A nanobody against a CARD domain-containing protein from Oryzias melastigma

Our starting design is a nanobody that sits with its three CDR loops and part of its framework against the target, a CARD domain-containing protein from the fish Oryzias melastigma. All the structures are computed, and every effect on binding is an estimate from them, with no experiment behind it.

Target sequence: FSAQNLREIRPKFIENVSDPTLKKLLLKLRQCEVITSNEEEKVRAPELKSERARILFDTVKNKGEKASSILMKSLQEEDEFCFDNLMLGIDQ

Starting nanobody: QVQLVESGGGSVQAGGSLRLSCAASGYTLRGYIVAWFRQAPGKGDERVAVINWSSGSTNYADSVKGRFTISQDNAKNTVYLQMNSLKPEDTALYYCASQNIDPENFGEVNWGQGTQVTVSS

Predicted starting complex, target first:
Amino acid sequence: FSAQNLREIRPKFIENVSDPTLKKLLLKLRQCEVITSNEEEKVRAPELKSERARILFDTVKNKGEKASSILMKSLQEEDEFCFDNLMLGIDQ
Amino acid sequence: QVQLVESGGGSVQAGGSLRLSCAASGYTLRGYIVAWFRQAPGKGDERVAVINWSSGSTNYADSVKGRFTISQDNAKNTVYLQMNSLKPEDTALYYCASQNIDPENFGEVNWGQGTQVTVSS
């Protein structure tokens, strides 16, 4: 994922990802060692789903393109409907 | 040369049907998501239908659910939009786009130029 692709996806991910899907993503990213247990705790801490989604996305984005691709692959596997709706990044 | 080309637009009376085609050349749609968009006069663009080539999964805008069907023909490297029960409000420039969604090969969006659909009362 390029920086441009991630910039276009970010607001839609934060707005549209469901809480059950966020929990599945956290599990996969821990299993793949993309995020640490401390980072997982920081993602889980906010009460607002949008804040949890923001922290998760930005944490993974700051780790580079390989980490971001693992996040997006995991989203595709866990919630293809959400993933497909993030693609083709024109504002609608 | 990489191209995405729409065809099948035209004029039709309300209640009629049209089928649009979106054909890719210079690349395979394998590993891509493909969507149809429309731009009506005085309105922003609307994504009307989406197909994930690999899974065959589809998504539709509420405005077209039950009337439009997106489909694929793997042998022809082509995506279709079957439009039934057309309304004057469906009048727009219809265009397709494709994006490589393979995690190893995330790519740029390829845009078509569009085909005009006009629905008269």

Numbering runs sequentially along each chain, without an antibody scheme. The nanobody's Ile33, Phe37, Gln99, Ile101, Phe106, Val109 and Trp111 cover a hydrophobic surface made of the target's Phe1, Phe83, Met87, Leu88 and Ile90. In CDR2, Asn52 hydrogen-bonds to the target's Asp84, and Ser55 and Ser57 to its Glu80. Framework Arg47 bonds to the target's Asn85 and Met87. Each step mutates the nanobody and is compared with the template, the best design so far.

1. Asn52Ile, in CDR2, is far inferior by the score. Asparagine both packs against and hydrogen-bonds to the target's Asp84, while the mutant cannot be placed reliably. A branched hydrocarbon probably suits that carboxylate poorly, since it offers no donor.

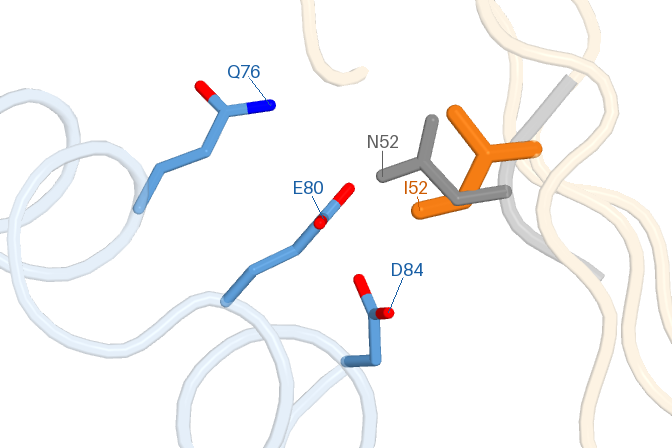
Asn52Ile near the target's Gln76, Glu80 and Asp84, with the old side chain gray, the new one orange and target residues blue. Dashes in these pictures mark polar contacts in a single prediction; the text goes by what most predictions agree on, which may be fewer bonds.

2. Asn52Gly/Ser55Arg is inferior to the template. Arg55 turns a hydrogen bond with the target's Glu80 into a salt bridge, but Gly52 only grazes Asp84. The nanobody's Ser57 switches its bond from Glu80 to Asp84. The new charge pair may not repay the missing asparagine.

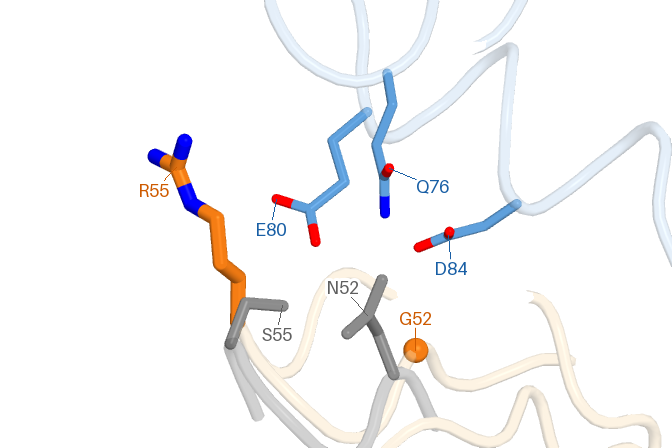
Asn52Gly/Ser55Arg beside the target's Gln76, Glu80 and Asp84.

3. With Asn52Gly/Ser57Tyr, the score marks the design as greatly inferior. The side chains that bond to the target's Asp84 and Glu80 are both replaced, and no dependable pose emerges. Gly52 still allows a pose in step 2, so the bulky tyrosine, or the loss of Ser57 as a substitute donor, may add to the damage.

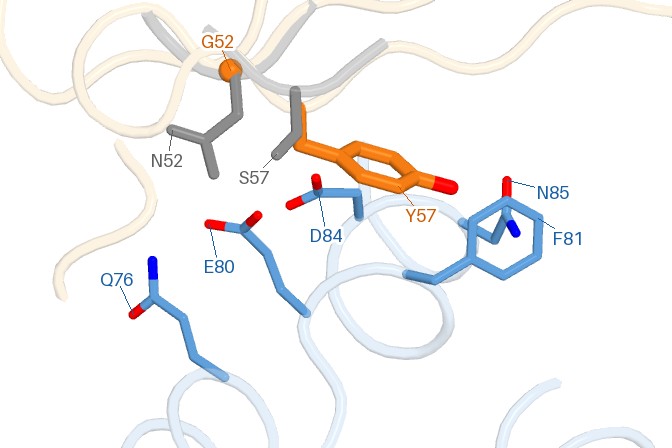
Asn52Gly/Ser57Tyr laid onto the template's pose, near the target's Glu80, Phe81 and Asp84.

4. Val34Ala/Ala97Gly, in CDR1 and CDR3, comes out about level. Both positions only brush the target's Leu88, before and after. The nanobody's Trp111 picks up contact with that leucine as Val109 loses it. We keep the starting template.

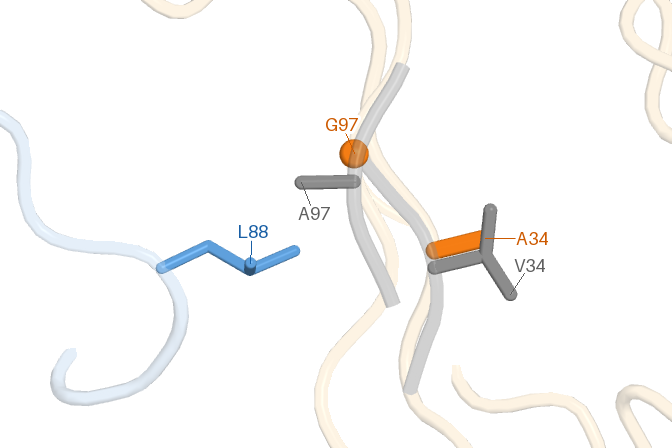
Val34Ala/Ala97Gly near the target's Leu88.

5. Asn59Ala/Ile101Ser gives an inferior design. In the template, Asn59 in CDR2 rests on the target's Phe81, and Ile101 in CDR3 on Phe83 and Met87. The mutant's placement is uncertain. Shrinking both side chains plausibly uncovers hydrophobic surface, though we cannot divide the blame.

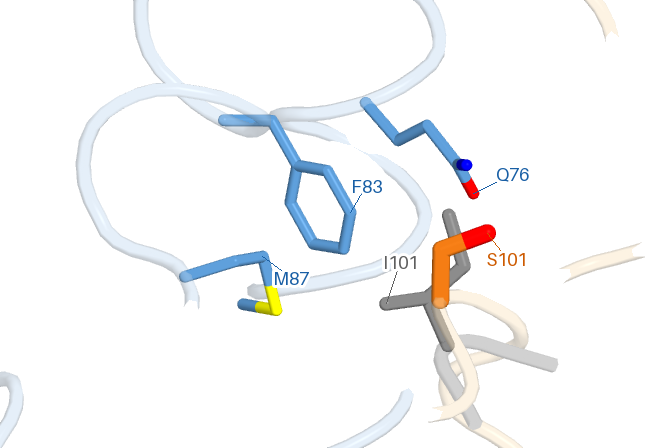
Ile101Ser beside the target's Gln76, Phe83 and Met87.

6. Ile101His is inferior by the score. Again the packing on the target's Phe83 and Met87 gives way to an uncertain pose. With only one mutation, we can more safely infer that this patch prefers an aliphatic side chain to a polar ring.

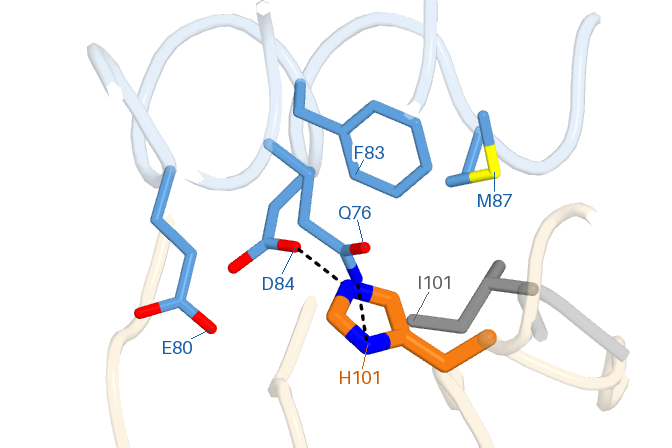
Ile101His among the target's Gln76, Phe83, Asp84 and Met87.

7. For Gln99Val, in CDR3, the result is inferior by a wide margin. Glutamine lies against the target's Leu88 and hydrogen-bonds to its backbone, whereas the valine variant finds no trustworthy pose. Even beside a leucine, reach and a polar tip appear to matter.

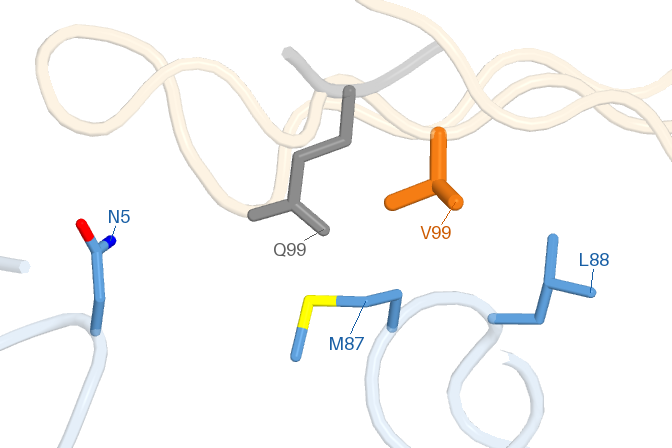
Gln99Val near the target's Asn5, Met87 and Leu88.

8. Asn59Phe/Phe106Tyr is superior by the score and becomes the template. Phe59 keeps the contact with the target's Phe81 and extends onto Asp84 and Asn85. Tyr106, in CDR3, stays on Phe1, trades Met87 for Met72, Lys73 and Phe83, and hydrogen-bonds to Gln76 and the Lys73 backbone. The nanobody's Ile101 backbone also bonds to Gln76. The gain comes although both serine bonds to Glu80 disappear and Arg47 now lies near the target's like-charged Lys12. Either mutation could contribute.

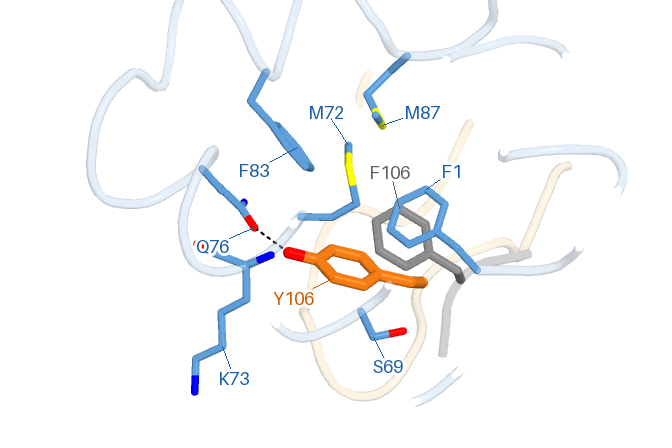
Phe106Tyr with the target's Phe1, Met72, Lys73, Gln76 and Phe83.

9. Ser57Thr/Val109Ile proves superior, and we carry both mutations forward. Ser57 has only a glancing contact with the target's Asp84, while Thr57 packs against Phe81. Position 109, in CDR3, stays on Leu88. Each side chain gains one carbon, which may tighten the hydrophobic fit, but their shares are unresolved.

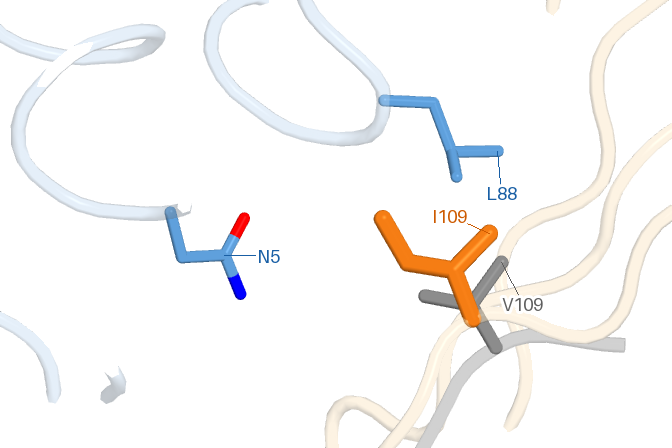
Val109Ile beside the target's Asn5 and Leu88.

10. Tyr106Phe yields an inferior design. The ring still meets the target's Phe1, Lys73 and Phe83, but it leaves Ser69 and Met72, and the hydrogen bonds to Gln76 and the Lys73 backbone vanish. This reversal isolates the hydroxyl, which seems to hold the ring in place.

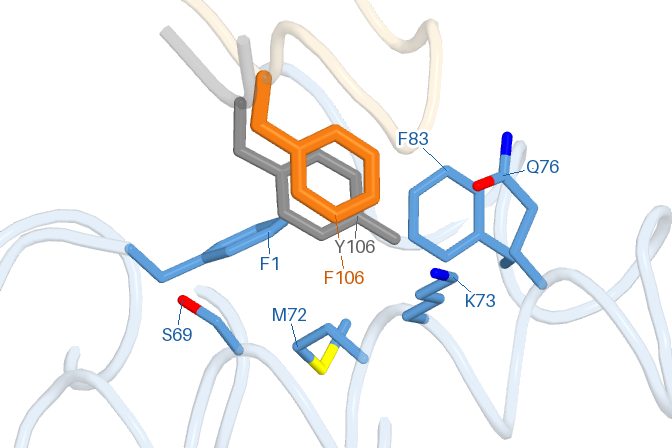
Tyr106Phe among the target's Phe1, Ser69, Met72, Lys73, Gln76 and Phe83.

11. The score finds Ile101Thr/Tyr106Asn inferior. Thr101 keeps the backbone bond to the target's Gln76 but no longer packs on Phe83 or Met87. Asn106 exchanges all of tyrosine's contacts for a backbone bond to Asn5. The nanobody's Pro103 moves onto Met72 and Phe83, apparently without making up the loss.

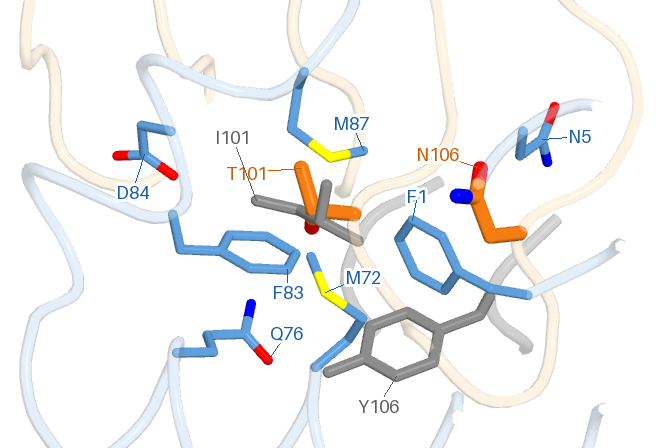
Ile101Thr/Tyr106Asn near the target's Phe1, Asn5, Gln76, Phe83 and Met87.

12. Ile33Thr/Tyr106Ser is inferior to the template. In CDR1, Thr33 keeps the target's Met87 but lets go of Asp84 and Leu88. Ser106 retains only Phe1 and adds a backbone bond to Asn5, while the nanobody's Ile101 comes off Phe83 and Met87. New backbone bonds, some to the target's C-terminal tail, seem a poor exchange for that packing.

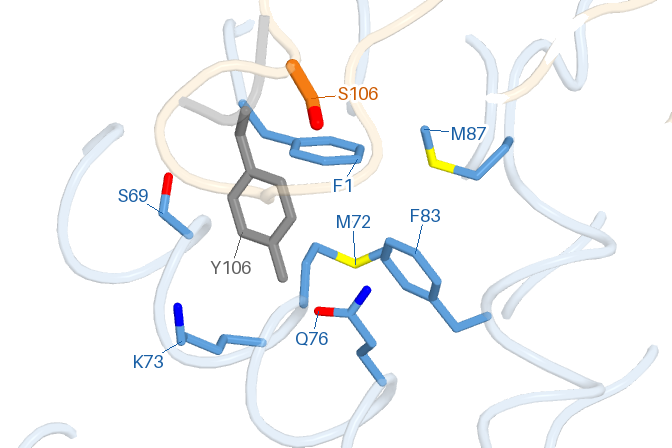
Tyr106Ser near the target's Phe1, Met72, Lys73, Gln76 and Phe83.

13. Gly107Ala/Ile109Leu, both in CDR3, is far inferior. In the template, Gly107 skims the target's Asn5 and Ile109 rests on Leu88; the mutant has no credible placement. The loop may need glycine's backbone freedom, or leucine may branch in the wrong place.

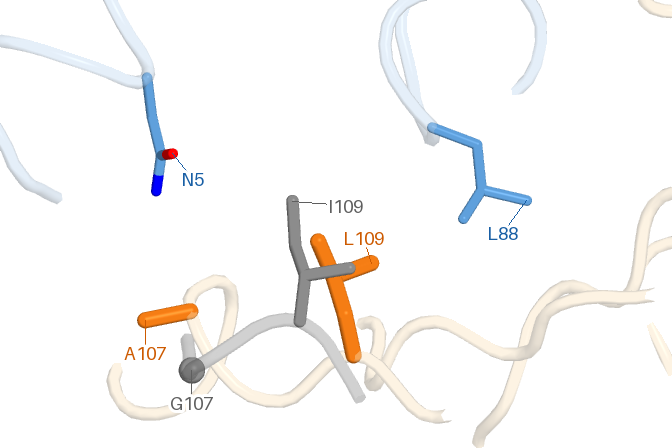
Gly107Ala/Ile109Leu near the target's Asn5 and Leu88.

14. Tyr106Phe/Ile109Val comes out inferior by the score. Val109 still contacts the target's Leu88, but Phe106 holds only Phe1 and loses tyrosine's hydrogen bonds. Since Tyr106Phe alone is already inferior, we learn little about the valine.

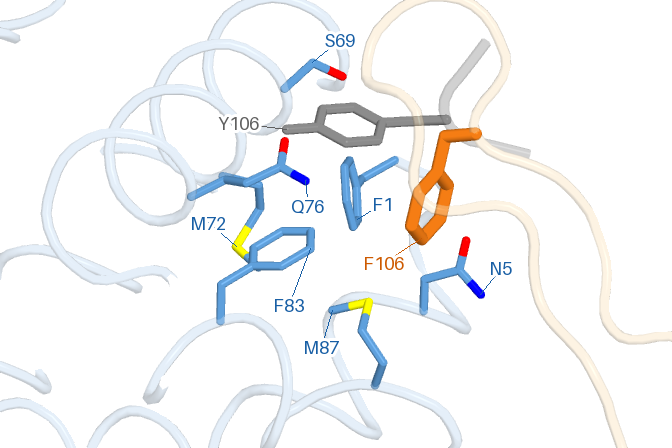
Tyr106Phe near the target's Phe1, Met72, Gln76 and Phe83.

15. Pro103Gly, in CDR3, is superior and gives us a new template. Proline leans on the target's Lys73, while glycine has no lasting contact. Elsewhere, the nanobody's Gln99 gains a hydrogen bond to Asn5, and Tyr106 now also bonds to the Met72 backbone. The contacts at 103 do not explain the gain; perhaps a freer loop lets its neighbors settle.

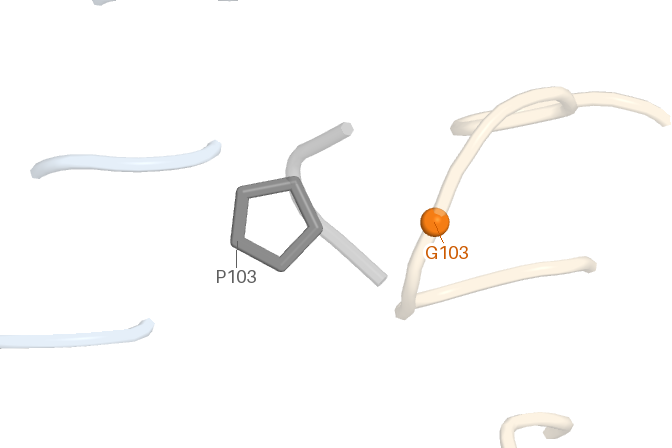
Pro103Gly, with the previous nanobody laid onto the new pose and no target residue close enough to draw.

16. Ile33Phe leaves the design markedly inferior. The ring touches the target's Asp84 and Met87, as isoleucine does, but the nanobody's Arg47 loses a hydrogen bond to Asn85, Asn52 its packing on Asp84, and Thr57 its contact with Phe81. The extra bulk probably pushes these neighbors away.

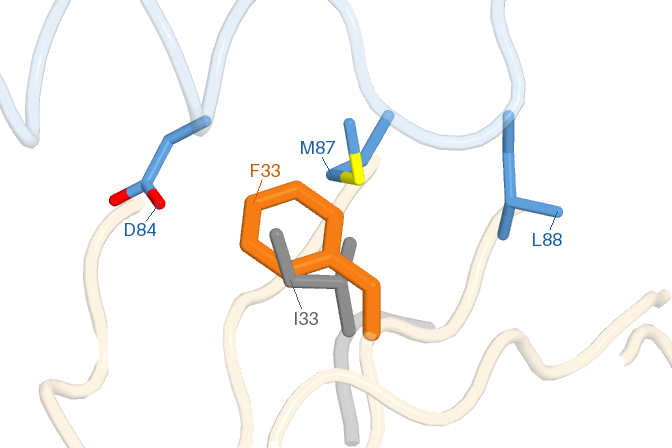
Ile33Phe beside the target's Asp84, Met87 and Leu88.

17. By the score, Tyr106Asn is far inferior. Tyrosine's broad packing and its bonds to the target's Met72, Lys73 and Gln76 give way to a model with no secure pose. A short amide presumably cannot span this site, and Pro103, which shifts onto it in step 11, is no longer present.

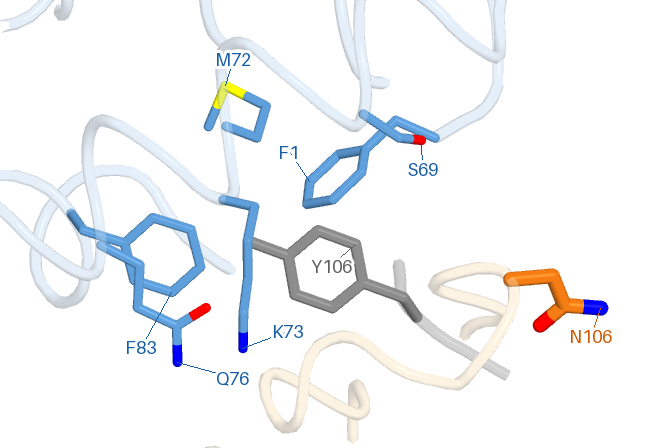
Tyr106Asn laid onto the template's pose, near the target's Phe1, Met72, Lys73, Gln76 and Phe83.

18. Ile101Val/Tyr106Trp is inferior by a large margin. Val101 preserves isoleucine's contacts, and Trp106 packs on the same target residues as tyrosine and still bonds to Gln76. However, the bonds to the Met72 and Lys73 backbone are gone, as is the one from the nanobody's Gln99 to Asn5. Those losses may matter, though the smaller valine could also contribute.

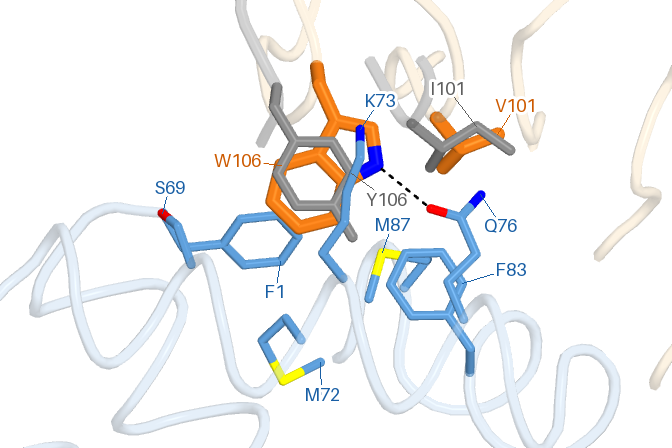
Ile101Val/Tyr106Trp with the target's Met72, Lys73, Gln76, Phe83 and Met87.

The best design is the template from step 15, carrying Ser57Thr/Asn59Phe/Pro103Gly/Phe106Tyr/Val109Ile. It is far superior to the start by the score, and its interface is predicted with confidence.

Final nanobody: QVQLVESGGGSVQAGGSLRLSCAASGYTLRGYIVAWFRQAPGKGDERVAVINWSSGTTFYADSVKGRFTISQDNAKNTVYLQMNSLKPEDTALYYCASQNIDGENYGEINWGQGTQVTVSS

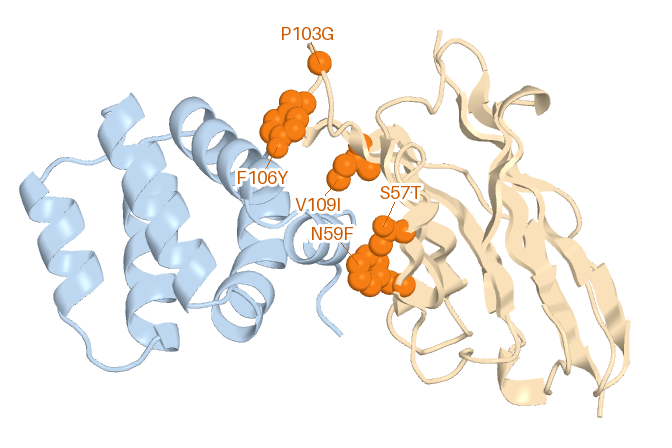
The final complex, with the target pale blue, the nanobody pale orange and side chains that differ from the start as orange spheres.

So what does this target want? The predictions favor close hydrophobic packing secured by well-placed hydrogen bonds. At nanobody position 106 they favor tyrosine, whose ring lies among the target's Phe1, Met72 and Phe83 while it bonds to Gln76 and nearby backbone. They favor isoleucines at 33, 101 and 109 over the target's Phe83, Met87 and Leu88, and Thr57 with Phe59 on its Phe81, although the gains at 57, 59 and 109 are seen only in paired mutations.

The favored polar anchors are Asn52 for the target's Asp84 and Gln99 for its Asn5 and Leu88 backbone. Framework Phe37 and Arg47 remain in contact but are never varied. Glycine is preferred to proline at 103, and bonds to the target's Glu80 appear dispensable. The predictions advise against replacing the anchors with hydrocarbon, putting an aromatic ring at 33 or a polar side chain at 101, changing 107 and 109 together to alanine and leucine, and giving up the ring or hydroxyl of Tyr106.